# Design review: an antibody Fv against a cupin domain protein

The target is the Cupin type-2 domain-containing protein from Desulfobacteraceae bacterium 4484_190.2.

Target sequence: MSGFKVIKKKEARIFFEGKEMCREYVTTDKITFGTSRLFPGEEGAVDPGHSEAHEVFFVVRGKAVMTNENGLFVELEEGDALLVAENVPHKIINISSEITVLSWSCAPKP

Starting Fv, numbered sequentially along each chain: VH: QVQLVQSGAEVKKPGASVKVSCKASGYTFTMAFLSWVRQAPGQGLEWMGVILSDDDTQYAQKLQGRVTMTTDTSTSTAYMELRSLRSDDTAVYYCARFYGMKQDVWGQGTTVTVSS VL: DIQMTQSPSSLSASVGDRVTITCRASEDIKKNLSWYQQKPGKAPKLLIYAADNLETGVPSRFSGSGSGTDFTLTISSLQPEDFATYYCQQNYREFTFGQGTKLEIK

All structures and outcomes here are computational predictions, and none has been measured experimentally.

## The heavy-chain loops and the surface around target Phe16 and Phe39

Variant 1 makes the heavy-chain mutations D56E and Y99W. Asp56, in CDR-H2, forms salt bridges with target Lys9, Arg23 and Arg37, while Tyr99, in CDR-H3, rests on target Phe39 and hydrogen-bonds to Glu42. Predicted affinity falls, so the starting design remains the baseline. Glu56 keeps the bridges, whereas Trp99 loses the hydrogen bond, which suggests that the bulkier ring is the poorer fit.

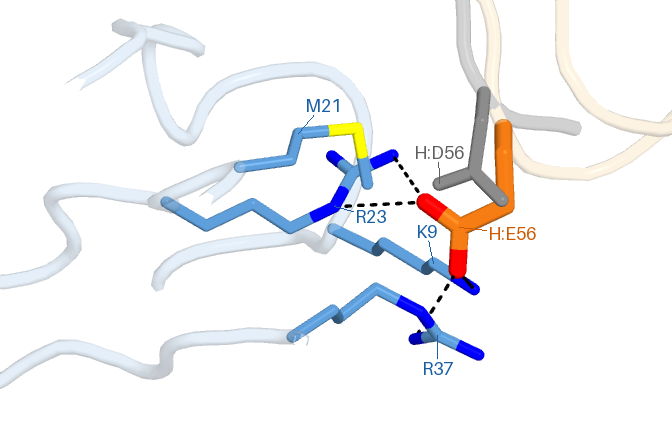
Heavy-chain D56E, with the old side chain gray, the new one orange, and target Lys9, Met21, Arg23 and Arg37 blue. Throughout, dashed lines are the polar contacts of just the one model drawn; only those that persist from model to model count as bonds in the text.

Variant 2 combines heavy-chain F33I and L52K with light-chain Y92M. Phe33, in CDR-H1, touches target Phe16, Met21 and Phe39, and Leu52 also meets Phe39. Tyr92, in CDR-L3, lies against target Phe15 and Phe16 and pairs backbones with the latter. The variant is predicted to bind far more weakly and cannot be placed reliably on the target. Removing rings and adding charge at a hydrophobic surface may both contribute.

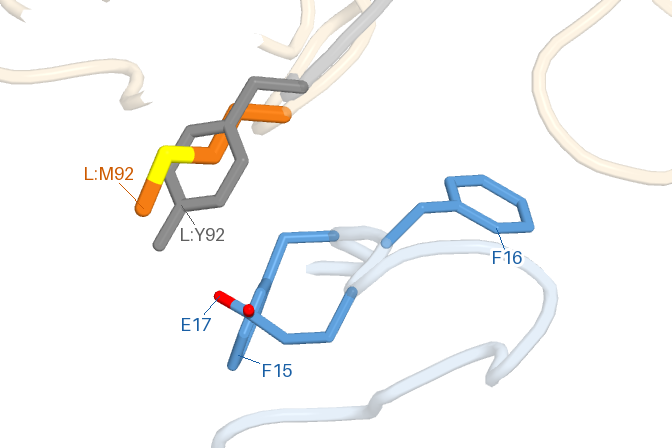
Light-chain Y92M with target Phe15, Phe16 and Glu17.

Variant 3 introduces heavy-chain M31L, F33Y and T57S. Met31 touches target Phe39 and Pro40, Phe33 sits among Phe16, Met21 and Phe39, and Thr57 grazes target Ile14 and Arg23. The combination is expected to enhance affinity and becomes the baseline. Leu31 also reaches target Ile99, while Tyr33 and Ser57 preserve the old contacts. Heavy-chain Met101 gains target Lys19, although Tyr99 loses its hydrogen bond. Broader hydrophobic packing is a plausible cause, but no mutation is isolated.

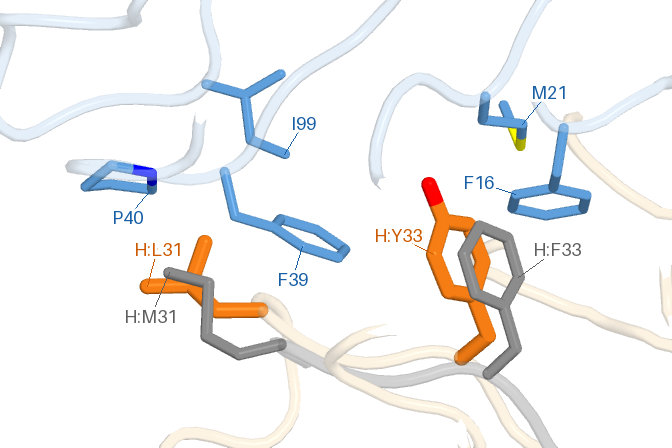
Heavy-chain F33Y and M31L with target Phe16, Met21, Phe39, Pro40 and Ile99.

Variant 4 tries heavy-chain L31V, D55Y and F98Y. Leu31 spans target Phe39, Pro40 and Ile99, Asp55 brushes target Lys9 and Arg23, and Phe98 meets target Phe16. It underperforms in silico. Tyr55 makes a backbone hydrogen bond with Lys9 and Tyr98 stays on Phe16, but Val31 retains only Phe39, so valine may be too short.

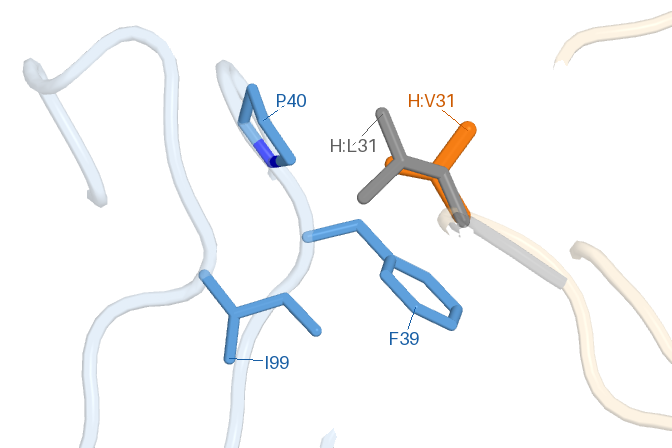
Heavy-chain L31V with target Phe39, Pro40 and Ile99.

## Where both chains meet the strand from target Arg13 to Glu17

Variant 5 joins heavy-chain Y99W to light-chain E94K and F95Y. Tyr99 contacts target Phe39 and Glu42, Glu94 pairs with target Arg13, and Phe95 touches target Phe16. The mutations are expected to reduce affinity. The binder shifts, with Trp99 moving to target Phe16 and Lys19, Tyr95 bonding to the target's Ile14 backbone, and Lys94 finding no steady partner. CDR-H1 loses some packing around Phe39, a likely cost of the move.

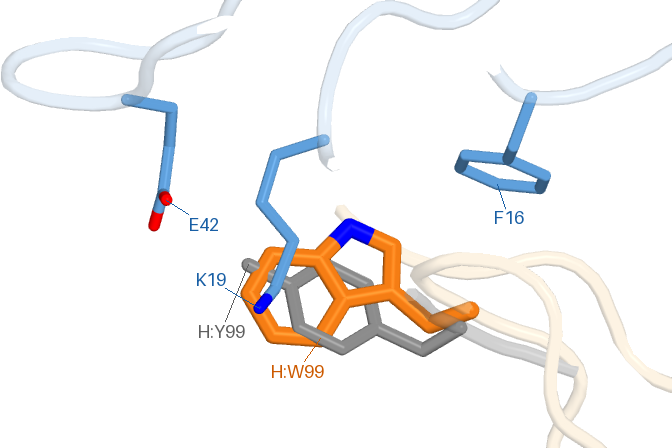
Heavy-chain Y99W with target Phe16, Lys19 and Glu42, the old binder overlaid on the new pose.

Variant 6 carries heavy-chain Y33V and S57T with light-chain F95W. Tyr33 contacts target Phe16, Met21 and Phe39, Ser57 is peripheral, and Phe95 shares Phe16. Binding is predicted to be weaker. Trp95 keeps Phe16 and Thr57 remains peripheral, but Val33 only skims Met21 and Phe39. This surface probably needs a ring at heavy-chain position 33 to cover it.

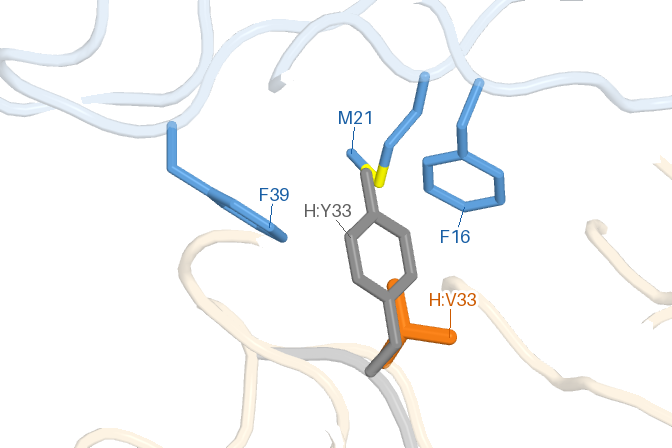
Heavy-chain Y33V with target Phe16, Met21 and Phe39.

Variant 7 makes heavy-chain L31Y and light-chain Y92G and F95Y. Leu31 covers target Phe39, Pro40 and Ile99, Tyr92 covers target Phe15 and Phe16, and Phe95 also touches Phe16. Predicted affinity drops. In a shifted pose, Tyr31 keeps only Phe39, and Gly92 trades its packing for a backbone hydrogen bond with target Arg13. Tyr95 again bonds to the target's Ile14 backbone, hinting that its hydroxyl favors a displaced binder.

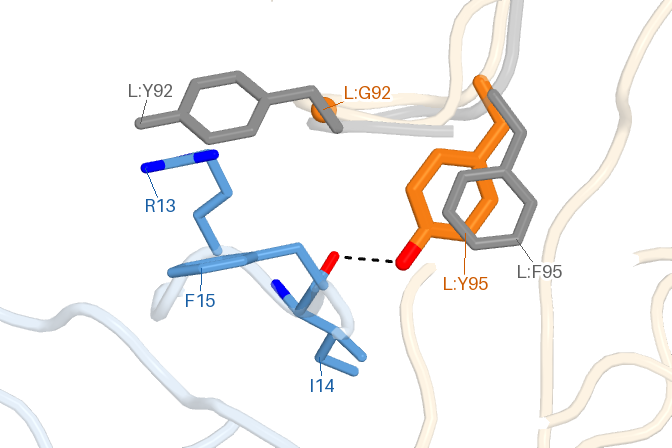
Light-chain Y92G and F95Y with target Arg13, Ile14 and Phe15, the old binder overlaid on the new pose.

Variant 8 combines heavy-chain D55E with light-chain N32L and Y92M. Asp55 lightly touches target Lys9 and Arg23, Asn32 in CDR-L1 grazes target Phe16 and Gly18, and Tyr92 lies along Phe15 and Phe16. Predicted affinity is about unchanged, and the baseline stays. Met92 loses the ring's packing but keeps the backbone pairing, Leu32 remains marginal, and Glu55 gains a backbone hydrogen bond with Arg23. Either the ring is dispensable or other gains offset its loss.

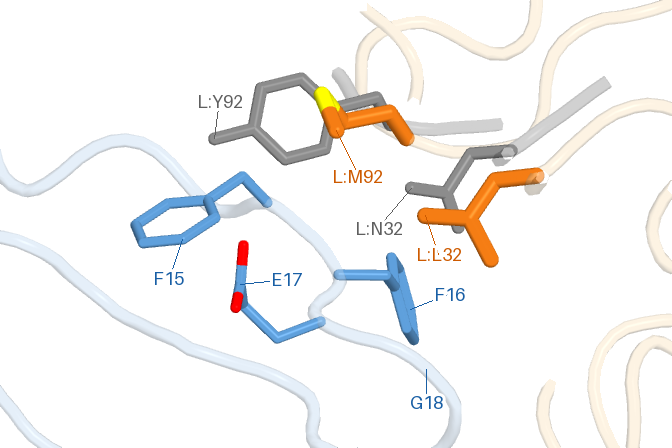
Light-chain Y92M and N32L with target Phe15, Phe16, Glu17 and Gly18.

Variant 9 tests heavy-chain Y99F with light-chain E94G and F95H. Tyr99 meets target Phe39 and Glu42, Glu94 bridges to target Arg13, and Phe95 rests on target Phe16. The variant underperforms in silico. Phe99 keeps only Phe39, Gly94 loses the bridge, and His95 stays on Phe16. Light-chain Arg93 also lets go of target Phe15 and Glu24, so several losses probably add up.

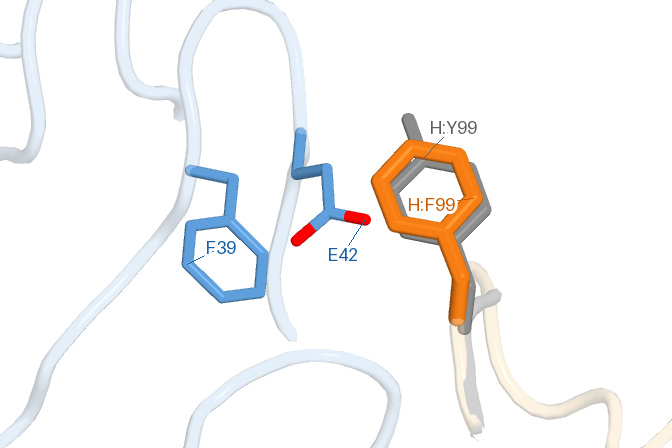
Heavy-chain Y99F with target Phe39 and Glu42.

## The target's basic residues and the neighboring hydrophobic surface

Variant 10 introduces heavy-chain L31T, D56Y and Q58W. Leu31 covers the target's Phe39 patch, Asp56 pairs with target Lys9, Arg23 and Arg37, and Gln58 touches target Ile14. Predicted affinity falls sharply. Trp58 adds contacts with target Phe16 and Met21, but Thr31 hardly reaches Phe39, and Tyr56 lies against Met21 and Arg23 without salt bridges. The extra bulk apparently cannot replace the lost charge and leucine packing.

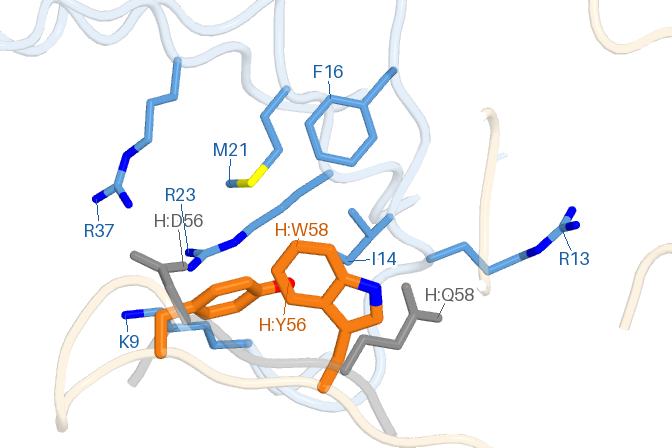
Heavy-chain D56Y and Q58W with target Lys9, Ile14, Phe16, Met21, Arg23 and Arg37.

Variant 11 pairs heavy-chain Q58W with light-chain R93E. Gln58 touches target Ile14. Arg93 contacts target Phe15 and bridges to Glu24, but also lies against the target's like-charged Arg13. This variant is predicted to bind more tightly, and both mutations enter the baseline. Glu93 takes over the Arg13 salt bridge from light-chain Glu94, Trp58 adds target Phe16, and heavy-chain Tyr33 hydrogen-bonds to target Arg37. Turning repulsion into attraction probably helps, though the tryptophan may contribute.

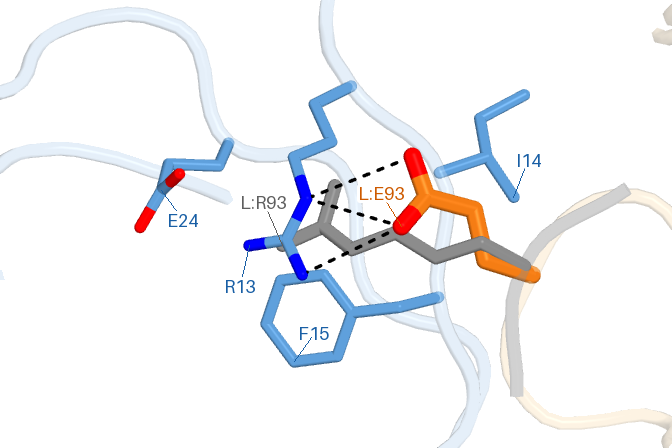
Light-chain R93E with target Arg13, Ile14, Phe15 and Glu24.

Variant 12 makes heavy-chain L31V and Y33Q and light-chain Y92D. Leu31 and Tyr33 cover the surface around target Phe39, with Tyr33 also bonding to Arg37, and Tyr92 covers target Phe15 and Phe16. These mutations are expected to reduce affinity greatly. No dependable bound structure emerges, so contacts cannot be assigned, but stripping hydrophobic bulk from both chains is a likely cause.

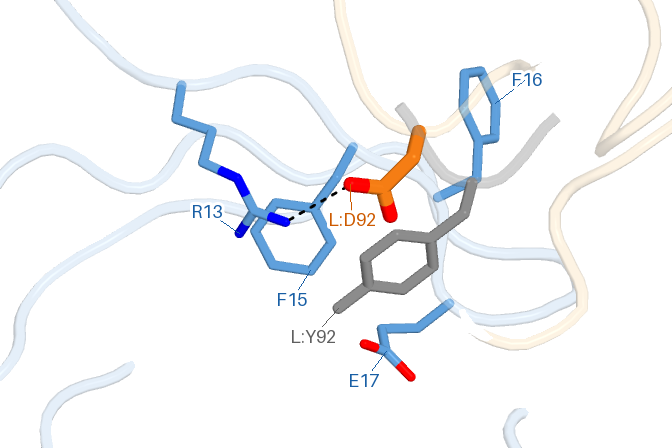
Light-chain Y92D with target Arg13, Phe15, Phe16 and Glu17.

Variant 13 carries heavy-chain A32M with light-chain N91D and Y92F. Ala32 and Asn91 just brush target Phe39 and Phe16, respectively, while Tyr92 lies on Phe15 and Phe16. It underperforms in silico by a wide margin. Phe92 preserves the tyrosine's contacts, Asp91 stays marginal and Met32 has no steady partner, while heavy-chain Tyr33, Leu52 and Met101 lose some packing. The contacts do not explain so large a drop, though added bulk or charge might disturb the loops.

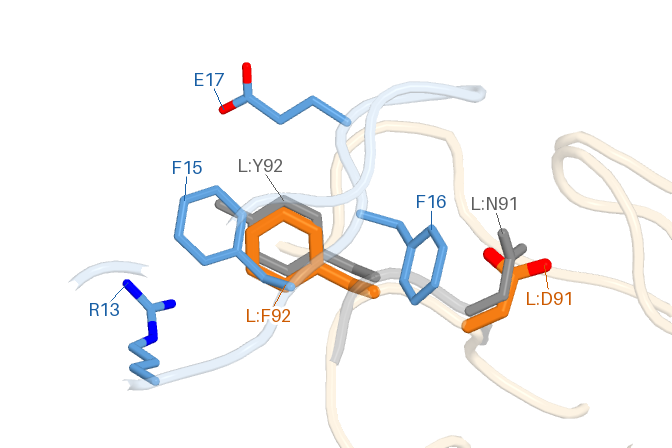
Light-chain Y92F and N91D with target Arg13, Phe15, Phe16 and Glu17.

## CDR-H3 at target Glu42 and CDR-H2 at target Arg23

Variant 14 combines the heavy-chain reversion W58Q with heavy-chain Y99R and light-chain E94K. Trp58 touches target Ile14 and Phe16, Tyr99 touches target Phe39, and Glu94 now lacks a steady partner. Predicted affinity rises, making this the baseline. Arg99 keeps Phe39, hydrogen-bonds to the target's Pro40 backbone and forms a salt bridge with Glu42. Gln58 retains Ile14, Lys94 stays free, and heavy-chain Leu52 repacks onto target Ile14 and Met21. Both the charge pairing and the repacking could contribute.

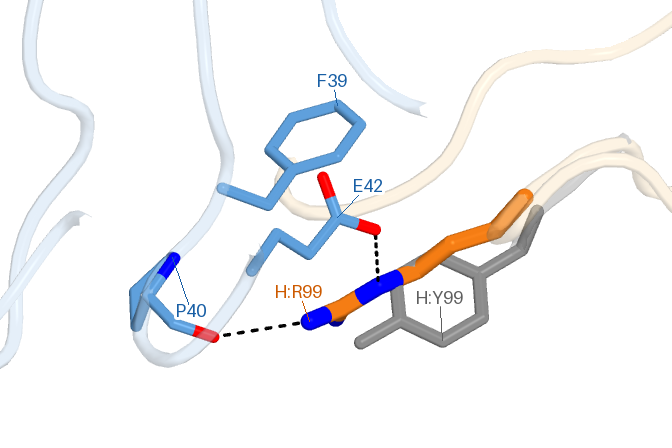
Heavy-chain Y99R with target Phe39, Pro40 and Glu42.

Variant 15 tries heavy-chain R99K and light-chain Y92F. Arg99 engages target Phe39, Pro40 and Glu42, and Tyr92 now adds a hydrogen bond with target Glu17 to its strand contacts. Predicted affinity holds roughly level, and neither mutation is kept. Lys99 only grazes Glu42, while Phe92 retains the packing and backbone pairing. The hydroxyl appears optional, which points to the other mutations as the trouble in variant 13.

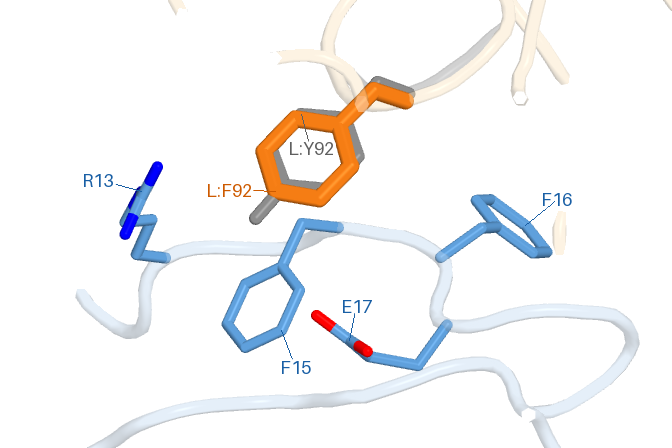
Light-chain Y92F with target Arg13, Phe15, Phe16 and Glu17.

Variant 16 makes heavy-chain D56E and R99L. Asp56 now bridges only to target Arg23, and Arg99 holds target Phe39, Pro40 and Glu42. In silico it performs about like the baseline, which is retained. Glu56 preserves the bridge, and Leu99 keeps only Phe39. Either acid seems adequate, and the arginine's polar contacts look less important than the structure suggests.

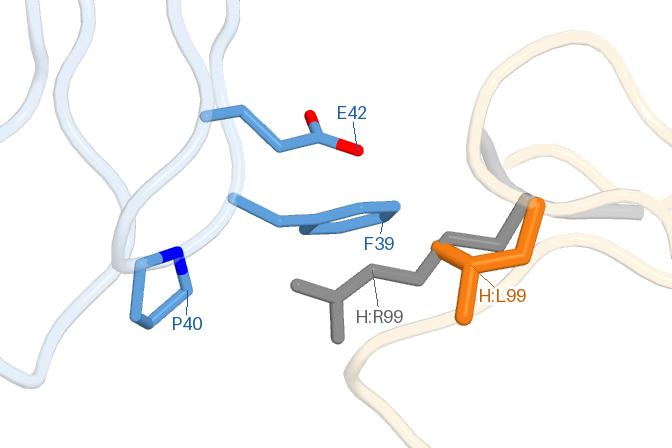
Heavy-chain R99L with target Phe39, Pro40 and Glu42.

Variant 17 introduces heavy-chain A32V, D56P and R99Q. Ala32 skims target Phe39, Asp56 pairs with target Arg23, and Arg99 reaches target Phe39, Pro40 and Glu42. It is predicted to bind much more weakly. Val32 remains marginal, Pro56 lies against target Lys9 and Lys10, and Gln99 disengages. Heavy-chain Asp55 takes up bridges to target Arg23 and Arg37, so loop distortion by proline or crowding by valine may matter more than lost charge.

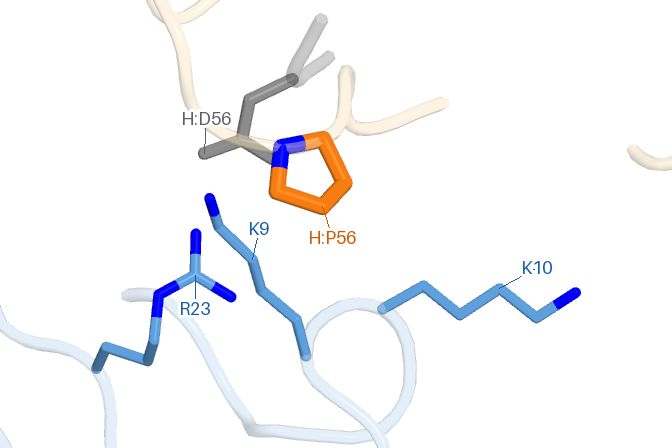
Heavy-chain D56P with target Lys9, Lys10 and Arg23.

## The whole interface

The best design is variant 14, predicted to bind far more tightly than the start. It carries heavy-chain M31L, F33Y, T57S and Y99R, and light-chain R93E and E94K.

Final sequence: VH: QVQLVQSGAEVKKPGASVKVSCKASGYTFTLAYLSWVRQAPGQGLEWMGVILSDDDSQYAQKLQGRVTMTTDTSTSTAYMELRSLRSDDTAVYYCARFRGMKQDVWGQGTTVTVSS VL: DIQMTQSPSSLSASVGDRVTITCRASEDIKKNLSWYQQKPGKAPKLLIYAADNLETGVPSRFSGSGSGTDFTLTISSLQPEDFATYYCQQNYEKFTFGQGTKLEIK

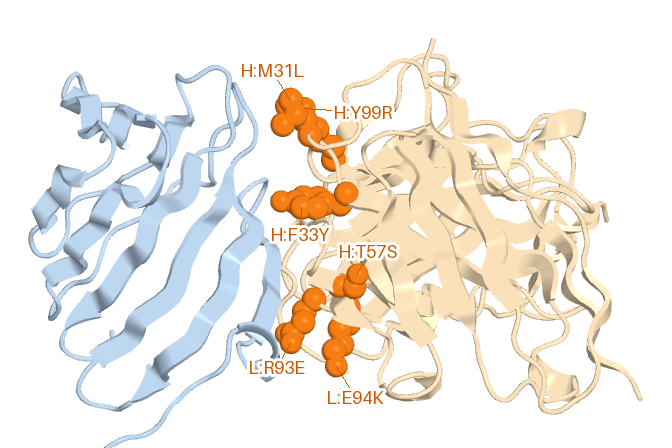
The final complex, with the target pale blue, the binder pale orange and the side chains that differ from the start as orange spheres.

The predictions favor hydrophobic cover over target Phe16, Met21 and Phe39, though mutations always came in groups and each positional preference is an inference. On the heavy chain, that means leucine at 31 to reach target Pro40 and Ile99, an aromatic ring at 33, and retention of Leu52 and Phe98. On the light chain, they favor Phe95 and a residue at 92 that preserves backbone pairing with target Phe16, as tyrosine, phenylalanine and methionine can.

Around this core, they favor complementary charge: an acid at heavy-chain 56 facing target Arg23, and glutamate at light-chain 93 facing target Arg13. Arginine at heavy-chain 99 suits target Glu42, although variants with lysine or leucine fare similarly.

The changes to avoid, by these predictions, are shortening heavy-chain 31, removing the ring at 33, enlarging Ala32, replacing the acid at 56 with tyrosine or proline, and placing tryptophan at 99. On the light chain, aspartate at 91, glycine or aspartate at 92, and every tested replacement of Phe95 appear only in variants with lower predicted affinity.